Side-chain replacements in a minibinder against a Mesoplasma PTS EIIA protein

The target was a PTS EIIA type-1 domain-containing protein from Mesoplasma, possibly represented here by a single domain. Its site combined a helical stretch rich in isoleucine, largely hydrophobic strands, and loops bearing polar and basic side chains. Nothing was assayed: all structures and effects on binding were model predictions.

Target sequence: MMFIKQNRAIKIYAPADGSILDLSAISNSSIKEIIAKEGFVLQTLKHSFVSPISGKIVMILKTKRAYKIKTKAGIQMLLFLVLEDNHWKIDKFVSNTENGKKVKALRTLCDISLKKNKTDLKEEIDQIINVPILLTNVNEKTLKILKFGEVKKGDLVAILK

Starting sequence of the 63-residue helical binder: PTEEEIEASADEAIARLQKLTGVNFKPETEAALKDNLMDLQRQFPDPKEFFDNAKIGFVMAMQ

The two are predicted to dock like this:
């Protein structure tokens, strides 16, 4: 029997509880024009995010709102944090990693710290956060999204093969 | 690179991206973007690498 090299599929996991949407859910056309044509969106109410993939951090914006991860196979993934409807004042975005560091899938990548807003309501108001997960280099692999809709943090949601 | 060269590179990248996208920002947003792009230029001296990351900074400024 010929030994076939181990399954080369790259696994991509949900970075938080939420809903997986098609990339068409992004209204900003510049993302598809100048960043990437392949990916998906996690829509979530959570404020803590694990890495969806293992690799090396190759870029973090100064604002801590974007993370670029490069796998050993040369796949490059970009993760954005986008707040919908700006109902809350963001206190800050917190990175749990830095440029040049290795990151493992399912380990904490980043958090959003929300300041109590200035509204007269004391109840916690849910902030919708869109997390586009974009493949800026797929190295001739095909992205297959395995789940749309409701997911839990750490669910396998896509593969590259 | 001098601070003047870093600033010029950030200004040039913003101008290119404004032309490519048709998007313009309020002055204070553009100033914050420029600061972020100067930071990226310091991290990524290679022109192609800088511009690839500047695209990300530009898109994030659109929020």
């Amino acid at each position: 029997m010929m030994f076939i090299k181990q399954n080369r599929a790259i696994k991509i996991y949900a970075p938080a509880d939420g809903s997986i949407l098609d990339l068409s859910a992004i209204s900003n056309s510049s993302i598809k024009e100048i960043i990437a044509k392949e990916g998906f969106v996690l829509q979530t109410l959570k404020h803590s995010f694990v890495s969806p993939i293992s690799g090396k951090i190759v870029m973090i914006l100064k604002t801590k709102r974007a993370y670029k991860i490069k796998t050993k196979a040369g796949i490059q993934m970009l993760l954005f944090l986008v707040l919908e409807d700006n109902h809350w004042k963001i206190d800050k975005f917190v990175s749990n990693t830095e440029n040049g560091k290795k990151v493992k899938a399912l380990r904490t990548l980043c958090d959003i710290s929300l300041k109590k807003n200035k509204t007269d309501l004391k109840e916690e108001i849910d902030q919708i956060i869109n997390v586009p997960i974009l493949l800026t280099n797929v190295n001739e692999k095909t992205l297959k999204i395995l789940k749309f809709g409701e997911v839990k943090k750490g669910d396998l949601v896509a593969i590259l093969k | 690179p001098t601070e003047e060269e870093i600033e010029a590179s950030a200004d040039e990248a913003i101008a290119r991206l404004q032309k490519l996208t048709g998007v313009n920002f309020k002055p204070e947003t553009e100033a914050a973007l420029k600061d972020n792009l100067m930071d990226l230029q310091r991290q990524f001296p290679d022109p192609k690498e800088f511009f690839d990351n500047a695209k990300i900074g530009f898109v994030m400024a659109m929020q």

Each step made replacements in the current lead, the best design up to that point, and was judged against it.

The first step, p.Leu17Tyr, altered a leucine in binder helix 1 that only grazed target Ile34. Modeling suggested that the binder lost much of its affinity. Tyrosine made the same marginal contact. Elsewhere, binder Gln43 gained a hydrogen bond to the target backbone, while binder Asn53 left target Met59. These shifts hardly explained the loss; the leucine may have supported the binder's own packing.

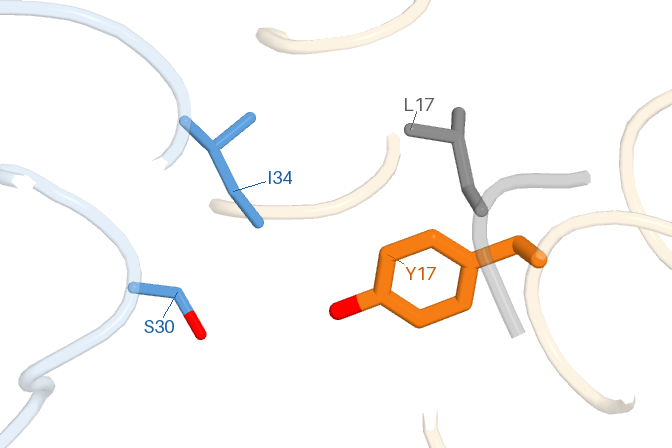
The p.Leu17Tyr replacement near target Ser30 and Ile34, with the old side chain in gray, the new one in orange and target residues in blue. Here and below, any dashes link polar atoms that lie close in one sampled model; a bond that most other predictions lack is treated as absent in the text.

Next, p.Leu40Val shortened a helix 2 residue that lay against target Met59 and Leu61. The predicted outcome was a loss of affinity. Valine kept no stable contact with the target. Although equally nonpolar in character, it is one carbon smaller and probably could not reach this hydrophobic patch.

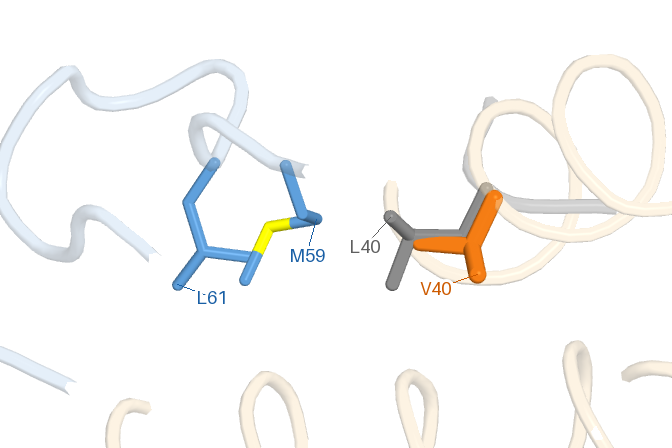
The p.Leu40Val replacement with target Met59 and Leu61.

In the same helix, p.Asn36Glu changed a residue that brushed target Lys62 and Thr63. For binding, the replacement was predicted to be beneficial, and the variant became the current lead. Glutamate rested against target Leu61 and Lys62 and formed a hydrogen bond to the backbone of Lys62. No salt bridge appeared, so the longer side chain may have mattered more than its charge.

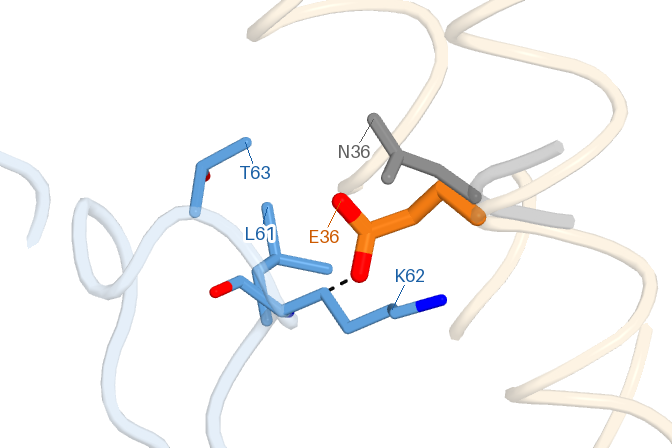
The p.Asn36Glu replacement with target Leu61, Lys62 and Thr63.

The following step paired p.Glu36Asp with p.Ile56Leu. Binder Glu36 held the loop contacts just described, and Ile56, in helix 3, sat on target Met59, Leu78 and Phe80. The pair was flagged for a possible large loss of affinity. The shorter aspartate only skimmed target Lys62 and Thr63. Leucine kept the isoleucine's partners and added target Leu61 and Ala66, but binder Val59 lost target Phe80. Reduced reach at 36 or altered branching at 56 could have been responsible.

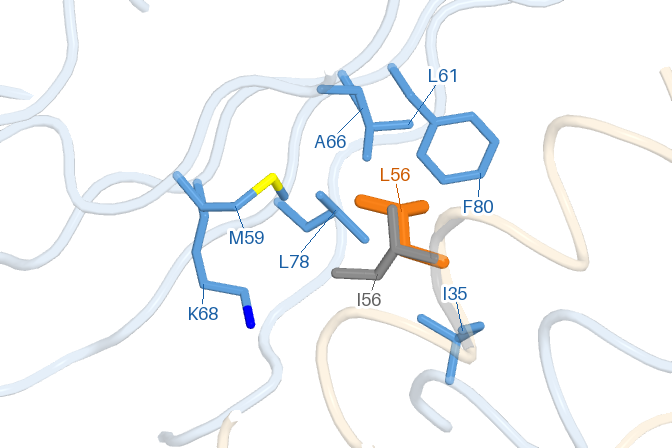
The p.Ile56Leu replacement among target Met59, Leu61, Ala66, Leu78 and Phe80.

With p.Lys48Ala, a helix 3 lysine that had no lasting target contact was trimmed. Modeling suggested that the binder retained its affinity, and the current lead was kept. Alanine also stayed clear of the target, so the position apparently lay outside the interface.

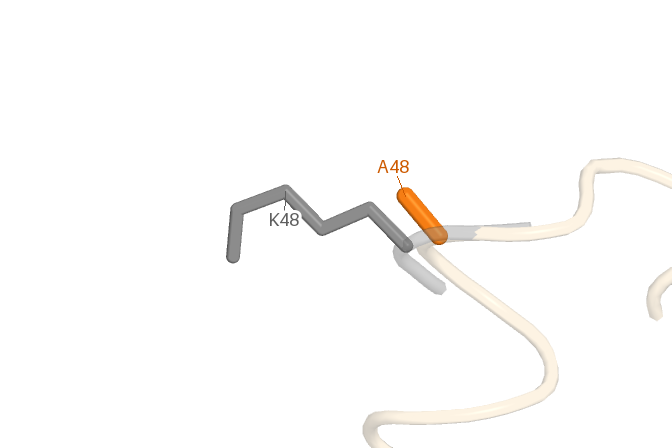
The p.Lys48Ala replacement, with no target residue near enough to be drawn.

The p.Asp39Gln replacement removed the charge from a helix 2 residue that leaned on target Lys62. The computed outcome was essentially no change in binding, and it was not carried forward. Glutamine leaned on the same lysine, suggesting that a neutral polar side chain could serve here as well as an acid.

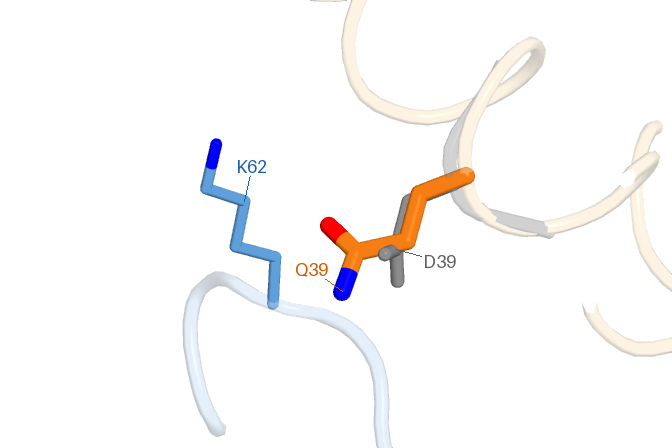
The p.Asp39Gln replacement beside target Lys62.

Then p.Ile56Trp enlarged the binder residue seated on target Met59, Leu78 and Phe80. For predicted binding, this was very harmful. Tryptophan kept target Leu78 and Phe80 and reached Ile35, Leu134 and Thr136, but gave up Met59. The broad, rigid ring probably fitted poorly where isoleucine had sat, and touching more of the target did not compensate.

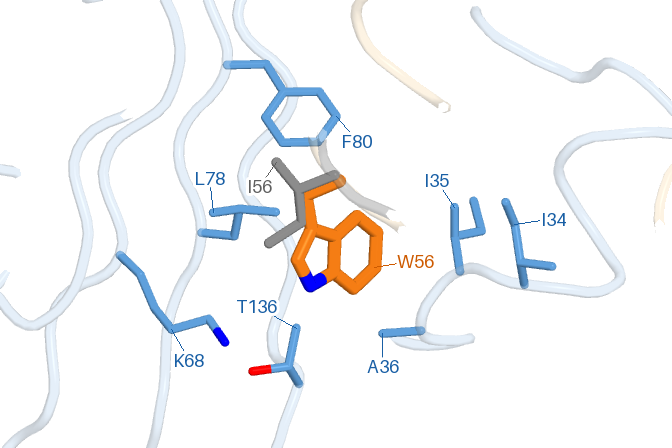
The p.Ile56Trp replacement among target Ile35, Leu78, Phe80 and Thr136.

Two helix 3 replacements, p.Gly57Ala and p.Met60Asp, were made together. The glycine lay at the fringe of target Leu61, and the methionine rested on target Leu61, Arg65 and Phe80. The model pointed to a gain in affinity, and this variant became the current lead.

Alanine remained marginal to the interface. Aspartate kept the methionine's partners, added a hydrogen bond to target Thr63, and formed both a salt bridge and a backbone hydrogen bond with target Arg65. Elsewhere, binder Asp39 formed a salt bridge with target Lys62, binder Lys55 bonded to the backbone of target Ile34, and binder Ile56 reached target Ile35. An acid plausibly complemented this basic loop, while alanine may have steadied the helix, but their contributions were not separated.

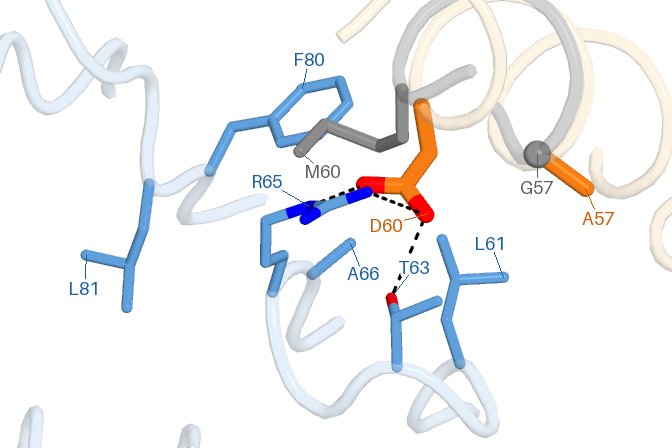
The p.Met60Asp and p.Gly57Ala replacements with target Leu61, Thr63, Arg65 and Phe80.

The next step combined p.Lys55Trp and p.Ile56Arg. The lysine lay along target Ile34 and bonded to its backbone, while the isoleucine touched target Ile35, Met59, Leu61 and Leu78. Modeling suggested a severe loss of affinity. The variant could not be placed reliably on the target, so its contacts were unknown. Burying a charge among nonpolar residues would be costly, although the bulky tryptophan could also have interfered.

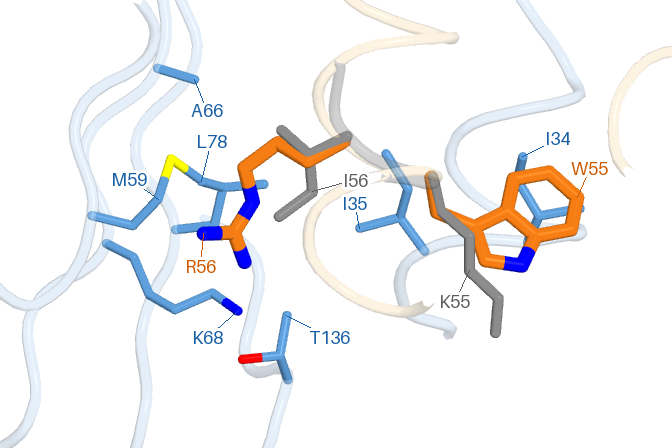
The p.Ile56Arg and p.Lys55Trp replacements, laid onto the current lead's pose, near target Ile34, Ile35, Met59 and Leu78.

Another pair was p.Leu17Arg and p.Asp60Ala. The leucine brushed target Ile34, and the aspartate made the polar links to target Thr63 and Arg65. The predicted outcome was a large loss in binding. Arginine formed a salt bridge with target Glu33, while alanine merely touched target Arg65. Binder Gln63 gained hydrogen bonds to target Asn28 and Ser30, but binder Ile56 and Val59 both left target Ile35. Removing the aspartate's bonds was a plausible cause, yet position 17 had already appeared sensitive on its own.

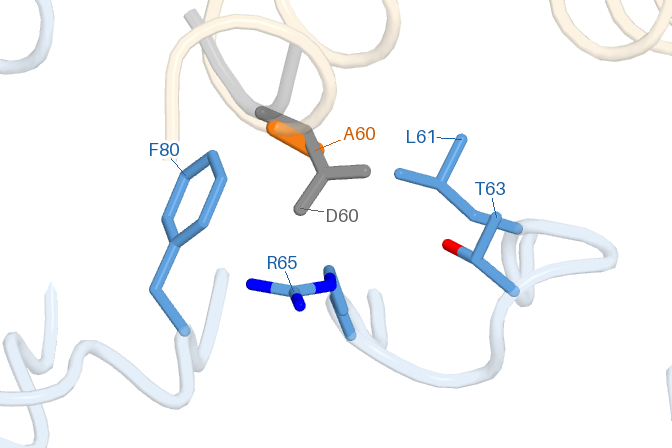
The p.Asp60Ala replacement with target Leu61, Thr63, Arg65 and Phe80.

The p.Phe44Ile and p.Val59Tyr replacements then altered a loop residue resting on target Met59 and a helix 3 residue touching target Ser30, Ile31, Ile34, Ile35 and Phe80. Together they were predicted to be strongly detrimental to binding. Isoleucine made no sustained target contact, tyrosine lost Ser30 and Ile34, and binder Ile56 left target Leu61. Either uncovering the target methionine or crowding the target helix with a ring might account for this.

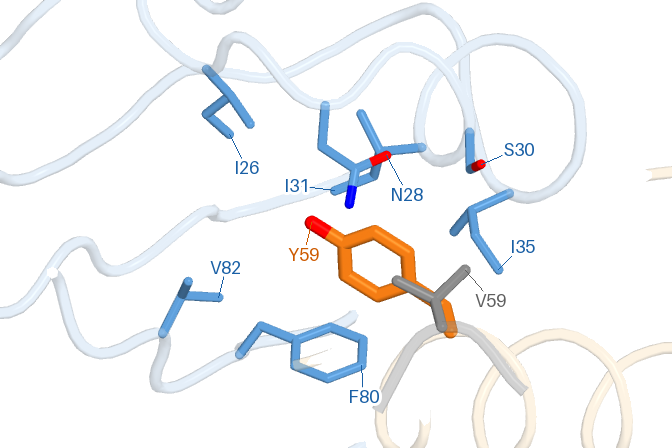
The p.Val59Tyr replacement near target Ser30, Ile31, Ile35 and Phe80.

In helix 2, p.Met38Lys changed a residue with no persistent target contact. The model indicated a probably neutral effect on affinity, and the current lead stood. Lysine likewise did not engage the target, and its charge was presumably accommodated by solvent.

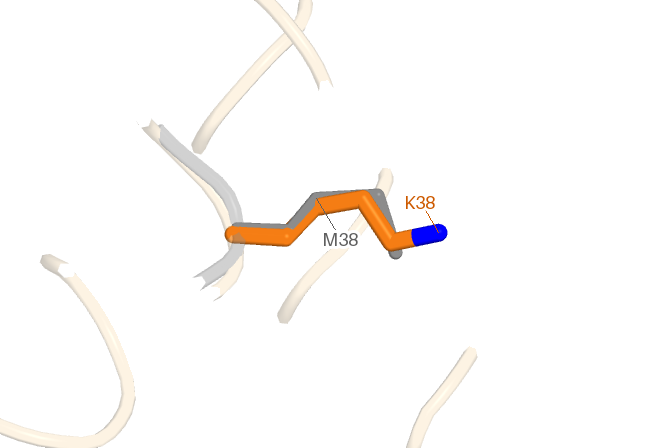
The p.Met38Lys replacement, with no target residue within drawing range.

The p.Val59Gln replacement put a polar side chain where valine met the target's helical stretch and Phe80. Modeling suggested that affinity was about unchanged, and the variant was not adopted. Glutamine kept target Ile31, Ile35 and Phe80 but not Ser30 or Ile34, and binder Met62 also left target Ser30. Its flexible methylene groups may have supplied enough of the valine's nonpolar surface.

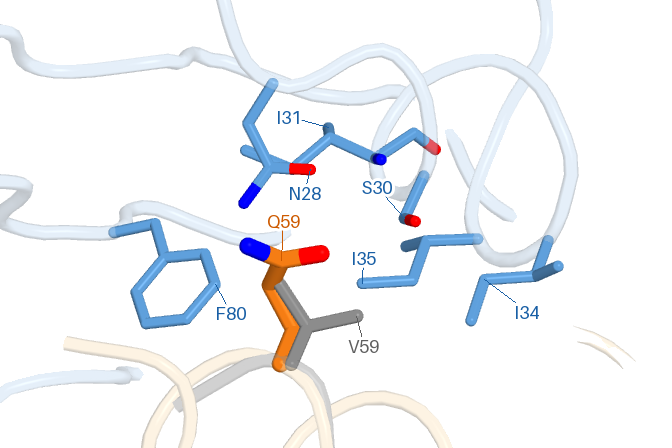
The p.Val59Gln replacement near target Ser30, Ile31, Ile34, Ile35 and Phe80.

Next came p.Phe44Trp with p.Ala57Lys. The phenylalanine lay on target Met59, and the alanine just reached target Leu61. The computed outcome was a steep fall in affinity. No trustworthy binding arrangement emerged, leaving no contacts to interpret. Both side chains had grown, and either might have obstructed the approach to the target.

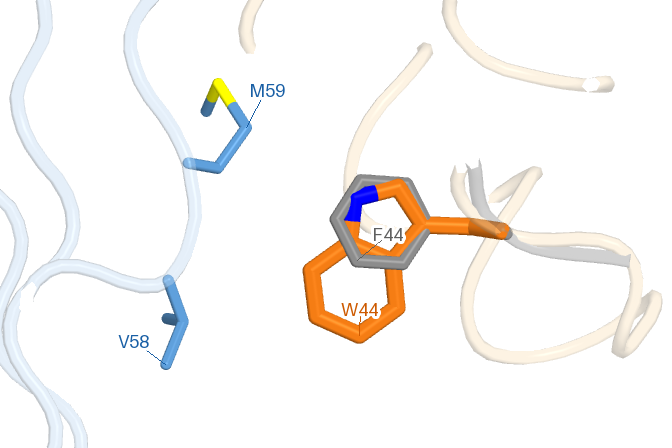
The p.Phe44Trp replacement, laid onto the current lead's pose, beside target Val58 and Met59.

The p.Val59Ile and p.Gln63Arg replacements changed the valine facing the target helix and the terminal glutamine, which touched target Val82. For predicted binding they were inconsequential, and neither was kept. Isoleucine preserved all the valine's partners, while arginine only skirted target Val82, Leu83 and Asn86. Binder Lys55 lost its hydrogen bond to target Ile34, and binder Ile56 left target Ile35. Both positions seemed tolerant, although opposing effects could have canceled.

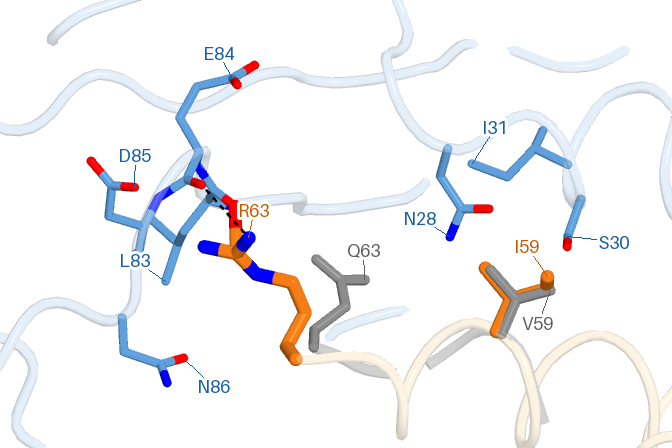
The p.Val59Ile and p.Gln63Arg replacements near target Ser30, Ile31, Leu83 and Asn86.

With p.Leu17Lys, the leucine at the edge of target Ile34 was again changed alone. The model signaled a possible loss of affinity. Lysine formed a salt bridge with target Glu33, but binder Lys55 lost its hold on target Ile34 and binder Asn53 left target Met59. An exposed ion pair often contributes little, and here it may not have offset the loss of leucine's support for the binder's structure.

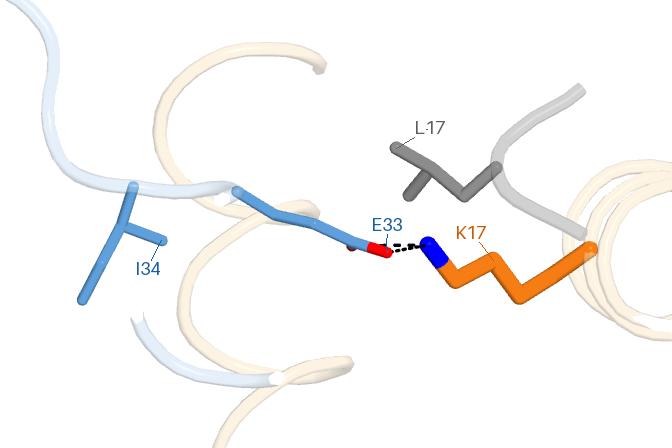
The p.Leu17Lys replacement with target Glu33 and Ile34.

The p.Ala57Ile and p.Met62Gln replacements altered helix 3 residues that respectively grazed target Leu61 and rested on target Ser30. Modeling suggested that the binder lost affinity. Isoleucine pressed against target Leu61, glutamine formed hydrogen bonds to target Asn28 and Ser30, and binder Leu20 reached target Ile34. However, binder Glu36 lost target Leu61 and its bond to the Lys62 backbone, and binder Leu40 left target Met59. The larger residue at 57 may have displaced helix 2, though neither replacement was tested alone.

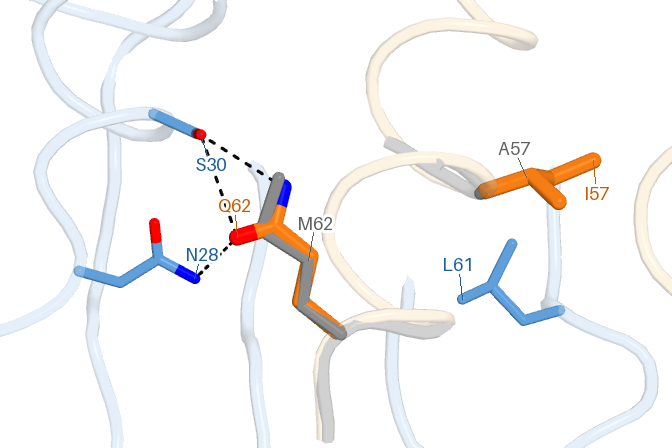
The p.Met62Gln and p.Ala57Ile replacements with target Asn28, Ser30 and Leu61.

The p.Glu36Arg replacement reversed the charge of the residue that lay on target Leu61 and Lys62 and bonded to the latter's backbone. The predicted outcome was no appreciable change in binding, and the current lead was retained. Arginine only brushed target Thr63, and binder Asp39 no longer lay against target Lys62. The contacts did not explain this tolerance, but evidently neither the negative charge nor the backbone bond was essential in the model.

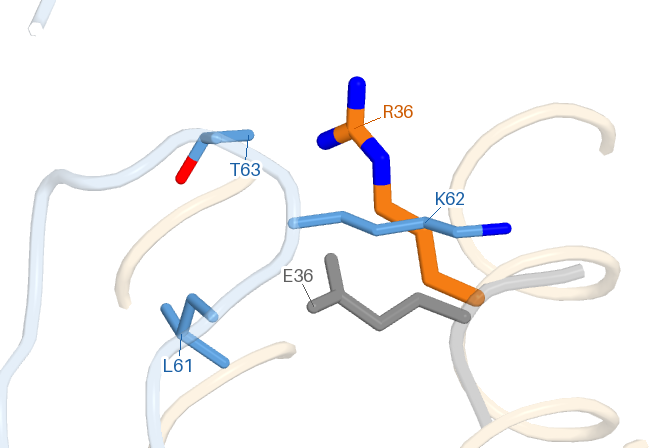
The p.Glu36Arg replacement with target Leu61, Lys62 and Thr63.

The best design overall therefore carried p.Asn36Glu, p.Gly57Ala and p.Met60Asp. It was predicted to bind far better than the starting design, and its interface was modeled with confidence.

Final sequence: PTEEEIEASADEAIARLQKLTGVNFKPETEAALKDELMDLQRQFPDPKEFFDNAKIAFVDAMQ

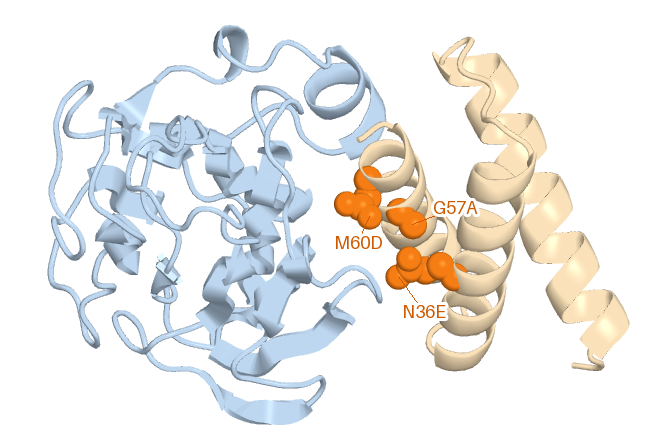
The whole final complex, with the target in pale blue, the binder in pale orange and the side chains that differ from the start as orange spheres.

For this target, the predictions favored a closely fitted hydrophobic center with polar contacts beside it. At the center, binder Ile56 lay against target Ile35, Met59, Leu61 and Leu78, and binder Leu40 and Phe44 covered target Met59. Tryptophan at 56 and valine at 40 were each unfavorable alone, while the other replacements at 56 and 44 lost ground in pairs. Binder position 59, facing the target helix and Phe80, accepted valine, glutamine or, in a pair, isoleucine. Binder Asn53 and Lys55 supplied hydrogen bonds to target Lys68 and the Ile34 backbone.

Along the target's basic loop, the predictions favored binder Asp60, facing Thr63 and Arg65, together with the small Ala57. A long side chain suited binder position 36, where arginine did about as well as glutamate, and either aspartate or glutamine served at 39. Binder positions 38 and 48 tolerated the replacements tried. The predictions argued against replacing binder Leu17 despite its slight contact, shortening Leu40 or enlarging Ile56 and, less certainly, against adding bulk at 57. New salt bridges or hydrogen bonds at the rim did not pay when the established packing was disturbed.